# Fitting an antibody Fv to a Moorena DUF4351 protein

Let us begin with the surface that the binder covers: a mostly helical patch, with a few loop residues, on a DUF4351 domain-containing protein from Moorena. Hydrophobic side chains lie there among polar and charged ones.

Here is the target: MEKGREWLLEVLRIRFEDVPRELVETINQIKEDSMLTMLHRQAITIASVEEFMVVVNQQLASGEQSSEESGT

And here is our starting antibody Fv: VH: EVQLVQSGAEVKKPGESLKISCKGSGYDFTRYGIGWVRQMPGKGLEWMGDIIPKFSLITYSEKFKVQVTISADKSISTAYLQWSSLKASDTAMYYCARNLSDFLLAATSPFAYWGQGTLVTVSS VL: DIVMTQTPLSLSVTPGQPASISCRSSQSLLNRLGNNALHWYLQKPGQSPQLLIYKASNRDSGVPDRFSGSGSGTDFTLKISRVEAEDVGVYYCSQSQGNTRTFGQGTKVEIK

Predicted structure:
């Protein structure tokens, strides 16, 4: 879990020189492994840090734990 | 000090257009979401939609998404709610409110700061 | 849409006595950060709403400690340990889970 957050932040720093502090703080609050995995895949391909931040906001708005299988 | 100051009361006729404003001060306007909340006379609170000004990211309540337009002008730290054609049923108090948390947590954040409200009266 | 149901809709309280307001959601409000996206607001007569409690149990800055929130998932409670004259108004619960926000119907609190 903690290593997953650290790895995600490292990808973002490699790809985007200016990673906003509030994004770092939000990533450090994420506890769900499936969300971190999805965000990691996005971080590899997404065009900008701003687009990544929108994805984070949308994921937090979904309200689903394991959203891929449990419904709601 | 965080403040949200709304434009003054409006008296309109059905079919007229209207744009009301909410000016934020005392904080970085672009980092926090602004929501709009309707309160019809004698009724409860209804969420209409939010805007995150930094990205112009707008989420509408399904009830209101074809009735109003939400926008913002970052250069003057102002959010807007507008109608192209008012109806008598639009008579209500309209509040703007700022999320407690910055935009990354806006979707789960409560409204911590509220404007004073704009009374809109639509009558023939 | 997540439906928020408050009970009672009206409450008349003797000053100094406790009050309790229930809020039930049609779906769990536990979000992906492990918080309940449930908030309480007070609208005093003639005023804008104000935040009282956020994330089920956290008092907003400046809110007296006689206000407390509890509950998780779908059932939430706001308690006022000793109602004062300044506490009159309409209390709303609200959810911020998902893509929408909804408010309960409101509970009008009066002093008798």
């Amino acid at each position: 879990m903690e290593k997953g957050r650290e790895w995600l932040l490292e990808v973002l720093r490699i790809r985007f020189e200016d990673v906003p502090r509030e994004l770092v703080e939000t990533i450090n609050q994420i506890k769900e492994d499936s969300m971190l995995t999805m965000l990691h895949r996005q971080a590899i391909t997404i065009a900008s840090v701003e687009e990544f931040m929108v994805v984070v906001n949308q994921q937090l708005a979904s309200g689903e734990q394991s959203s891929e299988e449990s419904g709601t | 000090e965080v403040q949200l100051v709304q434009s003054g009361a409006e008296v309109k006729k059905p079919g007229e257009s209207l744009k009301i404003s909410c000016k934020g001060s005392g904080y970085d306007f672009t980092r926090y979401g602004i929501g709009w909340v309707r309160q019809m006379p004698g009724k409860g609170l209804e969420w209409m939609g939010d805007i995150i000004p930094k990205f112009s990211l707008i989420t509408y309540s399904e009830k209101f998404k074809v009735q109003v337009t939400i926008s913002a002008d970052k250069s003057i730290s102002t959010a807007y709610l507008q109608w192209s054609s008012l109806k008598a049923s639009d008579t209500a108090m309209y509040y703007c409110a700022r999320n407690l948390s910055d935009f990354l947590l806006a979707a789960t954040s409560p409204f911590a700061y509220w404007g004073q409200g704009t009374l809109v009266t639509v009558s023939s | 849409d997540i439906v928020m149901t408050q009970t009672p809709l009206s409450l008349s309280v003797t000053p100094g006595q406790p009050a309790s307001i229930s809020c039930r959601s049609s779906q769990s409000l536990l979000n992906r950060l492990g918080n309940n996206a449930l908030h309480w607001y007070l609208q005093k007569p003639g005023q804008s709403p104000q935040l009282l409690i956020y994330k089920a149990s956290n008092r907003d800055s400046g809110v007296p400690d006689r206000f407390s929130g509890s509950g998780s998932g779908t059932d939430f409670t706001l308690k006022i340990s000793r109602v004062e004259a300044e506490d009159v108004g309409v209390y709303y619960c609200s959810q911020s889970q998902g893509n929408t926000r909804t408010f309960g119907q409101g509970t009008k609190v009066e002093i008798k």

Residues are numbered sequentially along each chain, not by an antibody convention. Every structure and outcome we discuss comes from computation, and nothing is measured at the bench. Each candidate is made from the working design, the best so far, and compared with it.

## 1. Heavy-chain positions 103 and 107

We start with heavy-chain p.Phe103Asn/p.Ala107Val, and predicted binding is about the same. Both sit in CDR-H3, where Asn103 grazes target Glu22 and Met53, and Val107 finds no lasting partner. The starting design cannot be placed reliably on the target, so we have no earlier contacts to compare.

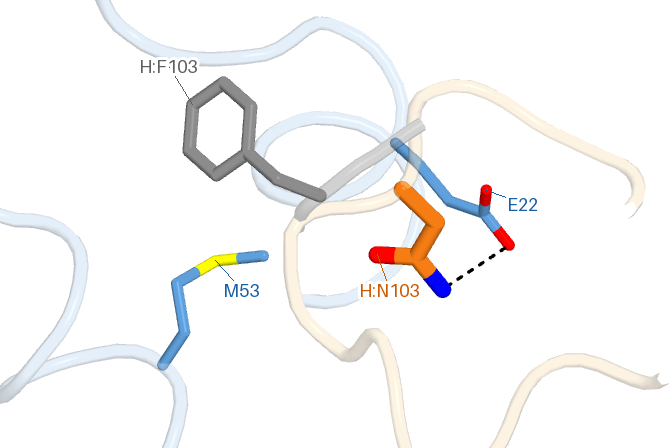
Heavy-chain p.Phe103Asn, with the old binder laid onto the new pose: old side chain gray, new one orange, and target Glu22 and Met53 blue. Dashes in these pictures mark polar contacts in a single prediction; some don't hold up in repeat predictions, and the text doesn't count them.

## 2. Light-chain position 99

Light-chain p.Asn99Leu weakens predicted binding. It trades a polar amide in CDR-L3 for a hydrocarbon branch, but neither version docks convincingly, so contacts cannot tell us why.

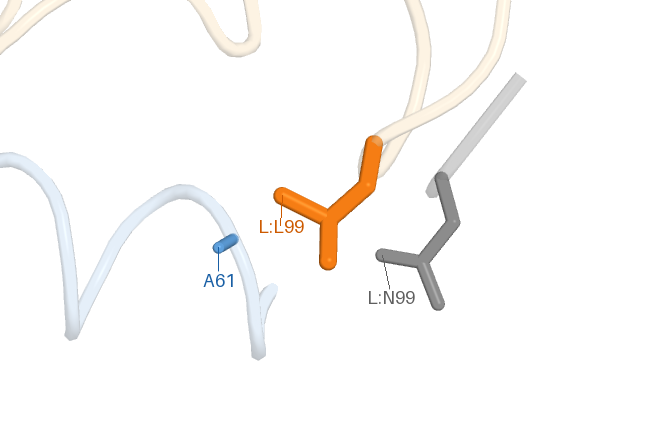
Light-chain p.Asn99Leu with target Ala61, the old binder overlaid on the new pose.

## 3. Heavy-chain position 52, light-chain position 32

With heavy-chain p.Ile52Leu/light-chain p.Arg32Gly, predicted binding is weaker. One mutation moves a branch point in CDR-H2, and the other strips a positive side chain from CDR-L1. The pose remains uncertain, and we cannot separate their effects.

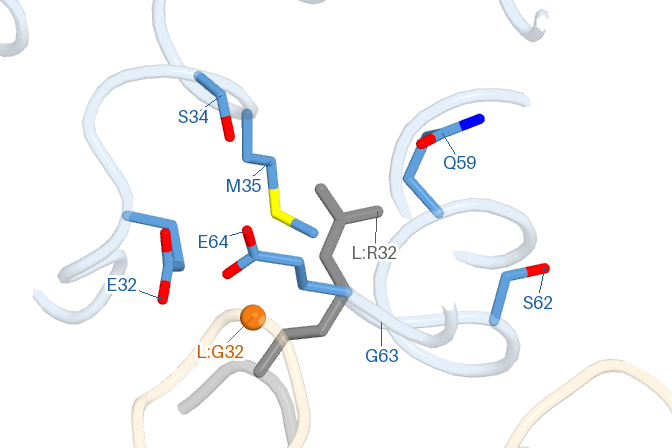
Light-chain p.Arg32Gly with target Glu32, Ser34, Met35, Gln59, Ser62, Gly63 and Glu64.

## 4. Heavy-chain position 55, light-chain position 33

Next comes heavy-chain p.Phe55Tyr/light-chain p.Leu33Phe, which is predicted to bind more weakly. CDR-H2 gains a hydroxyl and CDR-L1 an aromatic ring, with no trustworthy pose to show which is unwelcome.

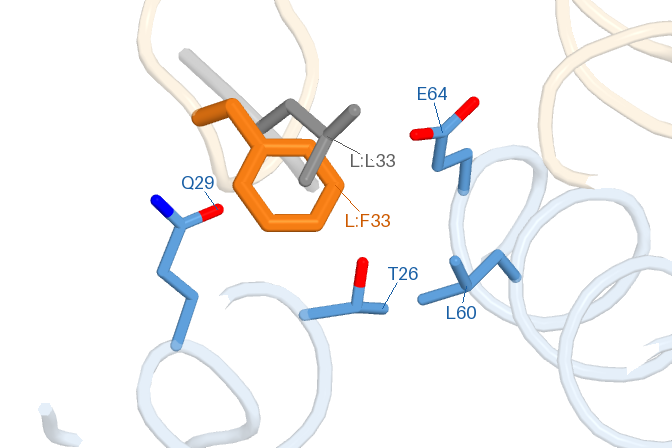
Light-chain p.Leu33Phe with target Thr26, Gln29, Leu60 and Glu64, the old binder overlaid on the new pose.

## 5. Light-chain positions 32 and 98

Light-chain p.Arg32Ser/p.Gly98Trp gives weaker predicted binding. CDR-L1 loses a charge, while a flexible CDR-L3 glycine becomes the bulkiest residue available. The placement is too doubtful to explain the loss.

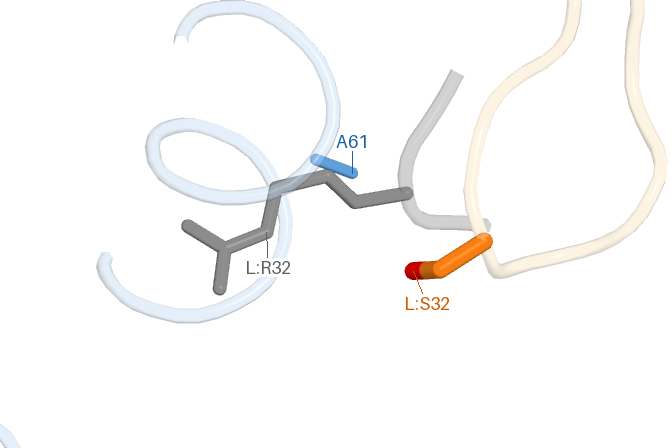
Light-chain p.Arg32Ser with target Ala61, the old binder overlaid on the new pose.

## 6. Heavy-chain position 104, light-chain position 32

For heavy-chain p.Leu104Asp/light-chain p.Arg32His, predicted binding is weaker. Both make the binder more negative, which may not suit a glutamate-rich target, though without a settled pose that is only a guess. The starting sequence remains our working design.

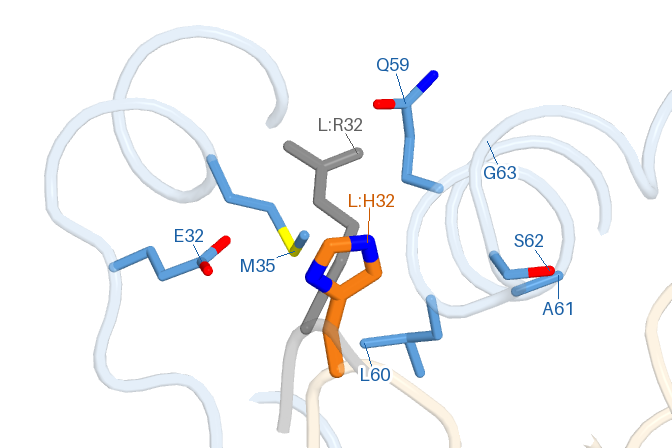
Light-chain p.Arg32His with target Glu32, Met35 and Gln59 through Gly63.

## 7. Heavy-chain position 102

Now take heavy-chain p.Asp102Gly: predicted binding is stronger. We have a credible pose, yet Gly102 in CDR-H3 makes no persistent contact with the target. The benefit is probably indirect. Removing the carboxylate may ease repulsion from target Glu22, or glycine may let the loop bend so that its neighbours fit. We carry this mutation forward.

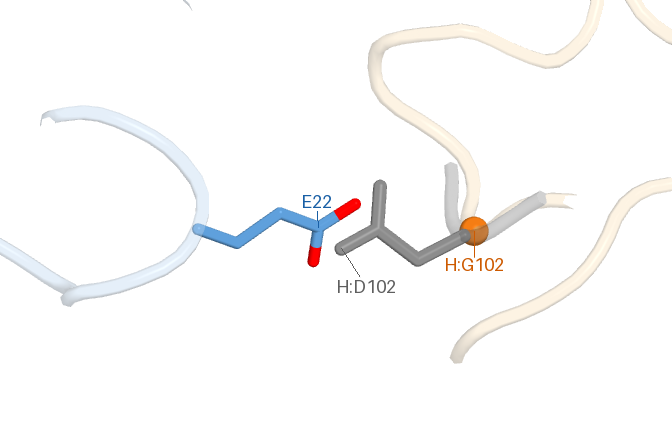
Heavy-chain p.Asp102Gly with target Glu22.

## 8. Light-chain position 31

Light-chain p.Asn31Asp strengthens predicted binding and joins the working design. In CDR-L1, Asn31 has no regular target partner, and Asp31 only brushes target Gln65, which hardly explains the gain. The new charge might help arrange the loop around neighbouring light-chain Arg32.

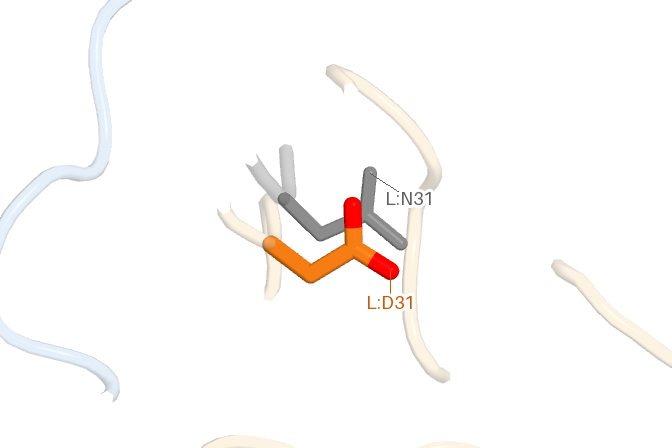
Light-chain p.Asn31Asp, with no target residue close enough to draw.

## 9. Heavy-chain position 104, light-chain position 32

Combine heavy-chain p.Leu104Ile/light-chain p.Arg32Met, and predicted binding weakens. Leu104 rests against target Glu22, Leu23, Met53 and Val56, with a backbone hydrogen bond to Asn57. Isoleucine keeps that packing and, like heavy-chain Leu105, picks up target Thr26, but the hydrogen bond goes.

Light-chain Arg32 forms a salt bridge with target Glu32 and hydrogen bonds to the side chain and backbone of Gln59. Methionine loses these, although it lies against target Glu32, Met35 and Glu64 and bonds backbone to backbone with Lys31. Lost polar interactions on either chain could account for the result.

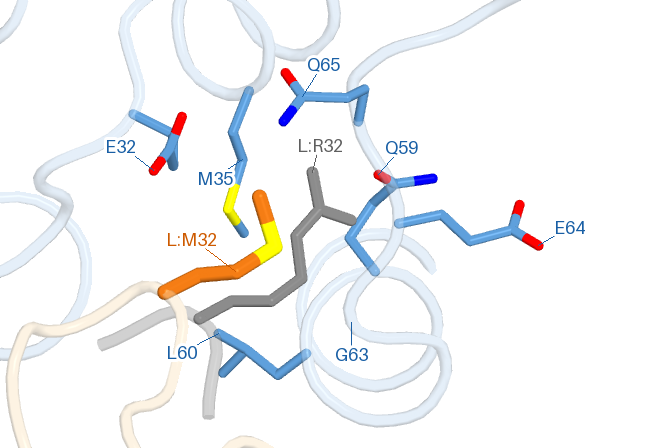
Light-chain p.Arg32Met with target Glu32, Met35, Gln59, Leu60 and Gly63 through Gln65.

## 10. Heavy-chain position 103, light-chain position 98

With heavy-chain p.Phe103Trp/light-chain p.Gly98Phe, predicted binding is much stronger. Phe103 leans on target Met53 and Asn57; the larger tryptophan covers Met53 and Val54 and keeps the backbone hydrogen bond to Asn57. A broad ring plausibly suits those two hydrophobic neighbours.

Light-chain Gly98 only skims target Ala61, Ser62 and Gly63, whereas Phe98 settles against Gly63. The pose also shifts, and light-chain Leu33 gains contact with target Thr26. We cannot divide the credit here, and both mutations go forward.

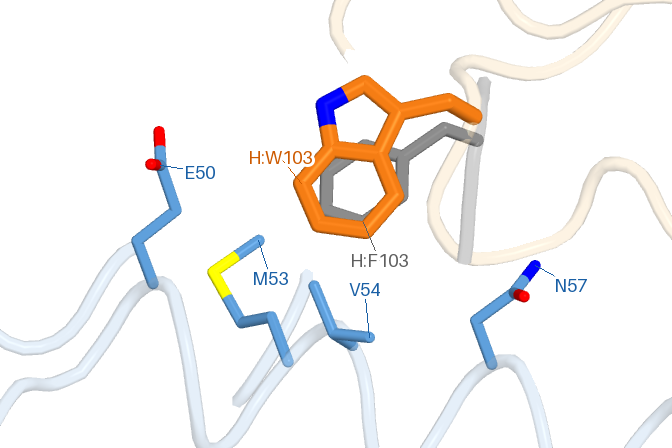
Heavy-chain p.Phe103Trp with target Glu50, Met53, Val54 and Asn57.

## 11. Heavy-chain position 52

Heavy-chain p.Ile52Val leaves predicted binding weaker. Isoleucine just reaches target Asn57, and valine, one carbon smaller, has no consistent contact. Heavy-chain Leu104 actually gains packing against target Thr26 and Asn57, so the contacts offer little explanation. Perhaps the isoleucine supports the surrounding loops.

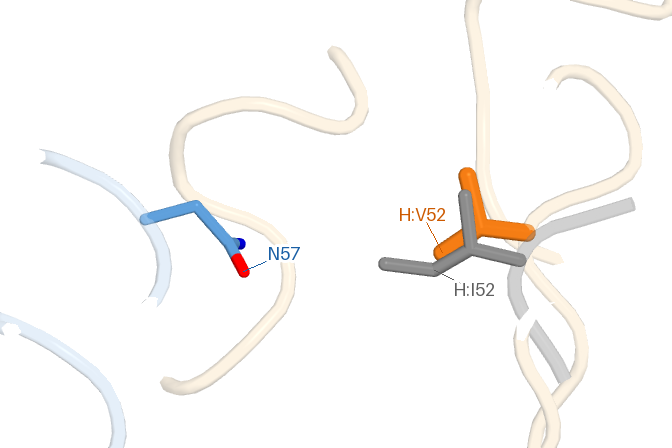
Heavy-chain p.Ile52Val with target Asn57.

## 12. Heavy-chain position 105

The candidate carrying heavy-chain p.Leu105Asp has far weaker predicted binding. This CDR-H3 leucine only lightly meets target Glu22, Thr26 and Leu60, yet with aspartate the binder has no dependable placement. A carboxylate probably sits poorly near both an acid and a hydrophobic side chain. Light contact does not mean a position is free to vary.

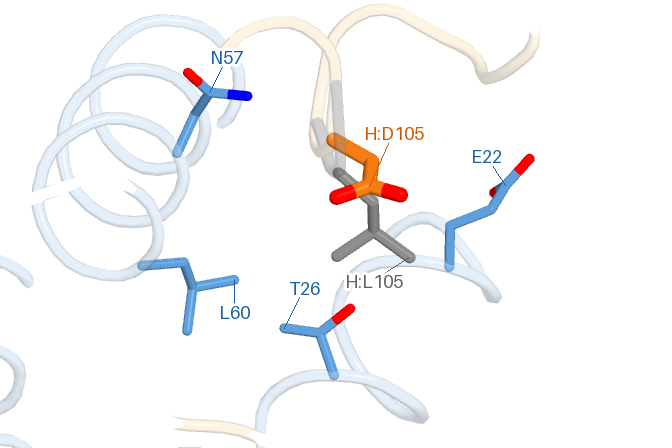
Heavy-chain p.Leu105Asp with target Glu22, Thr26, Asn57 and Leu60.

## 13. Heavy-chain position 103, light-chain position 35

Heavy-chain p.Trp103Phe/light-chain p.Asn35Asp makes predicted binding much weaker. Phe103 retains target Met53 and the backbone bond to Asn57 but gives up Val54. In CDR-L1, Asp35 loses the asparagine's faint contact with target Gln29.

The binder shifts, too. Heavy-chain Lys54 stops packing against target Glu50, and heavy-chain Leu104 gains target Thr26 but loses its backbone bond to Asn57. This fits a preference for tryptophan, though the added charge may contribute.

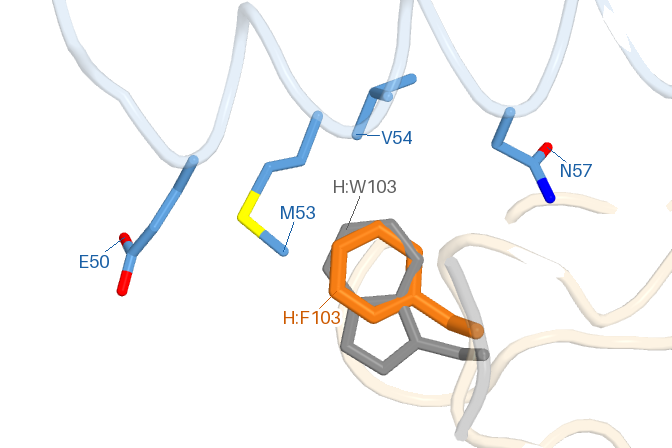
Heavy-chain p.Trp103Phe with target Glu50, Met53, Val54 and Asn57.

## 14. Light-chain positions 98 and 99

After light-chain p.Phe98Leu/p.Asn99Met, predicted binding is far weaker. In the working design, Phe98 lies against target Gly63 and Asn99 against target Ala61; with both replaced, no reliable pose emerges. Leucine at 99 also fares poorly in candidate 2, so a large hydrophobic residue there is suspect, but this pair does not isolate it.

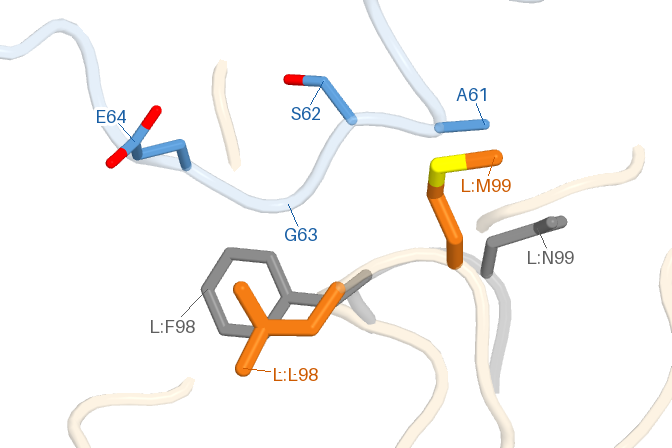
Light-chain p.Phe98Leu/p.Asn99Met with target Ala61, Ser62, Gly63 and Glu64.

## 15. Light-chain position 99

Light-chain p.Asn99Ala leaves predicted binding essentially unchanged. Packing against target Ala61 dwindles to a touch, so the amide appears dispensable. Set beside leucine and methionine, alanine suggests that this position accepts trimming more readily than hydrophobic bulk. The working design keeps Asn99.

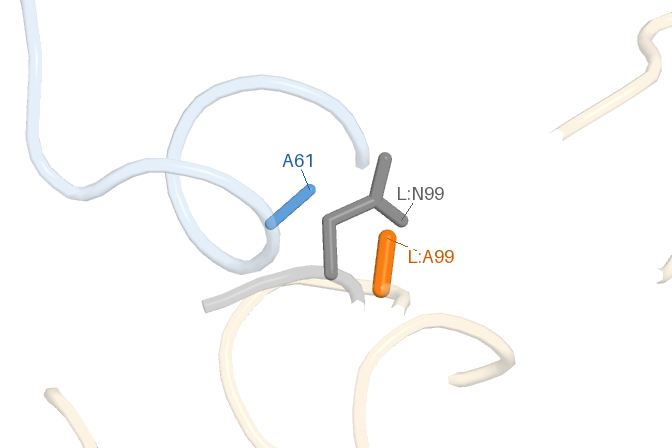
Light-chain p.Asn99Ala with target Ala61.

## 16. Heavy-chain position 104

With heavy-chain p.Leu104Gly, we see much weaker predicted binding. The backbone still bonds to target Asn57, but the packing against Glu22, Leu23, Met53 and Val56 disappears, and the pose moves.

Heavy-chain Lys54 loses its salt bridge to target Glu50, and heavy-chain Trp103 loses target Val54 and its bond to Asn57. New contacts, from that tryptophan to target Pro20 and Glu50 and from heavy-chain Phe55 to target Glu51, do not compensate. We can infer that the side chain at 104 anchors the loop.

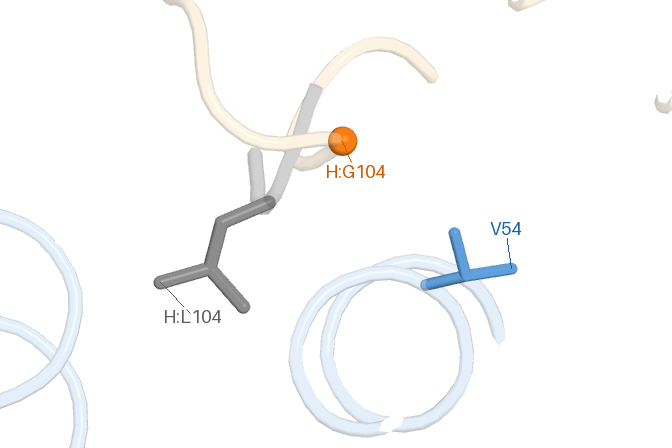
Heavy-chain p.Leu104Gly with target Val54, the old binder overlaid on the new pose.

## 17. Heavy-chain position 104, light-chain position 98

Heavy-chain p.Leu104Met/light-chain p.Phe98Gly yields stronger predicted binding, and we keep both. Methionine preserves leucine's contacts with target Glu22, Leu23, Met53 and Val56, and adds Thr26. Unlike isoleucine in candidate 9, it also retains the backbone bond to target Asn57, perhaps because a longer, unbranched side chain adapts more easily.

Light-chain position 98, glycine once more, leaves target Gly63 and only grazes Leu60 and Ala61. The phenylalanine is evidently unnecessary in this setting, though neither mutation is tested alone.

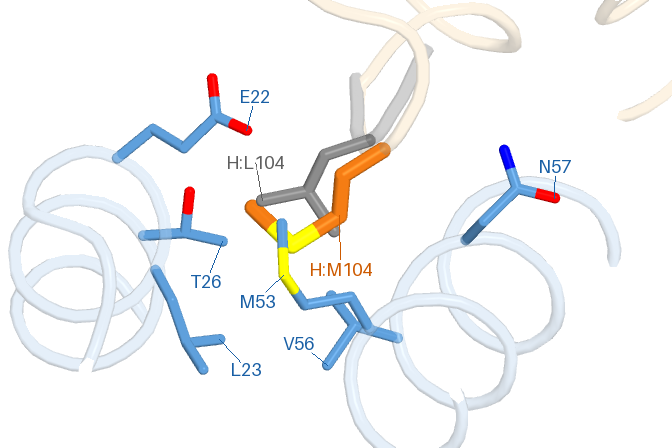
Heavy-chain p.Leu104Met with target Glu22, Leu23, Thr26, Met53, Val56 and Asn57.

## 18. Heavy-chain position 103

For heavy-chain p.Trp103Asn, predicted binding is far weaker. The backbone bond to target Asn57 survives, but packing against Met53 and Val54 is gone. Heavy-chain Lys54 loses its salt bridge to target Glu50, and heavy-chain Leu105 and light-chain Leu33 both lose their hold on target Thr26.

Heavy-chain Phe55 now meets target Met53, light-chain Arg32 meets target Gln65, and light-chain Gly98 forms a backbone bond with target Ala61, all without making up the loss. The ring seems to steady the wider interface. Asparagine here appears harmless in candidate 1, possibly because there is no settled interface to disrupt.

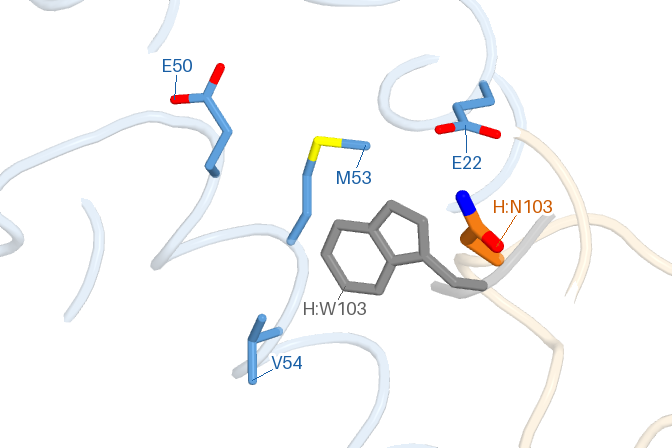
Heavy-chain p.Trp103Asn with target Glu22, Glu50, Met53 and Val54.

## What this target wants

The best design overall is candidate 17, with far stronger predicted binding than the start and a confidently modelled interface. It carries heavy-chain p.Asp102Gly/p.Phe103Trp/p.Leu104Met and light-chain p.Asn31Asp.

Here is its sequence: VH: EVQLVQSGAEVKKPGESLKISCKGSGYDFTRYGIGWVRQMPGKGLEWMGDIIPKFSLITYSEKFKVQVTISADKSISTAYLQWSSLKASDTAMYYCARNLSGWMLAATSPFAYWGQGTLVTVSS VL: DIVMTQTPLSLSVTPGQPASISCRSSQSLLDRLGNNALHWYLQKPGQSPQLLIYKASNRDSGVPDRFSGSGSGTDFTLKISRVEAEDVGVYYCSQSQGNTRTFGQGTKVEIK

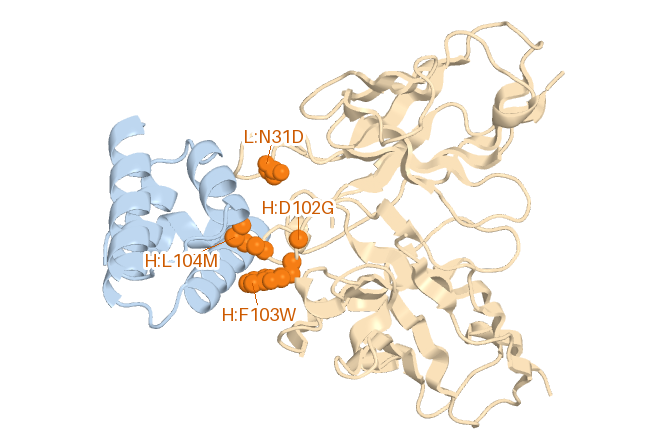
The whole final complex, with the target pale blue, the binder pale orange and side chains that differ from the start as orange spheres.

The predictions favor a hydrophobic CDR-H3 laid against the target's helices. On the heavy chain, that means a broad aromatic at 103 over target Met53 and Val54, and a long, flexible nonpolar residue at 104 among target Glu22, Leu23, Thr26, Met53 and Val56. Both backbones hydrogen bond to target Asn57. Heavy-chain Gly102 and Leu105 flank them, and Ala107 rests on target Ala61.

Around this centre, the modelled interface pairs positive side chains with acids: heavy-chain Lys54 with target Glu50, and light-chain Arg32 with target Glu32. Heavy-chain Phe55 covers target Val54, while light-chain Leu33 nestles among target Thr26, Gln29, Ile30 and Leu60. The predictions also favor aspartate at light-chain 31, and accept asparagine or alanine at light-chain 99 beside target Ala61.

They argue against shrinking heavy-chain 52, 103 or 104, placing aspartate at heavy-chain 102 or 105, and, less firmly, adding hydrophobic bulk at light-chain 99. They also lean toward keeping light-chain Arg32: every candidate that replaces it has weaker predicted binding, although each carries a second mutation.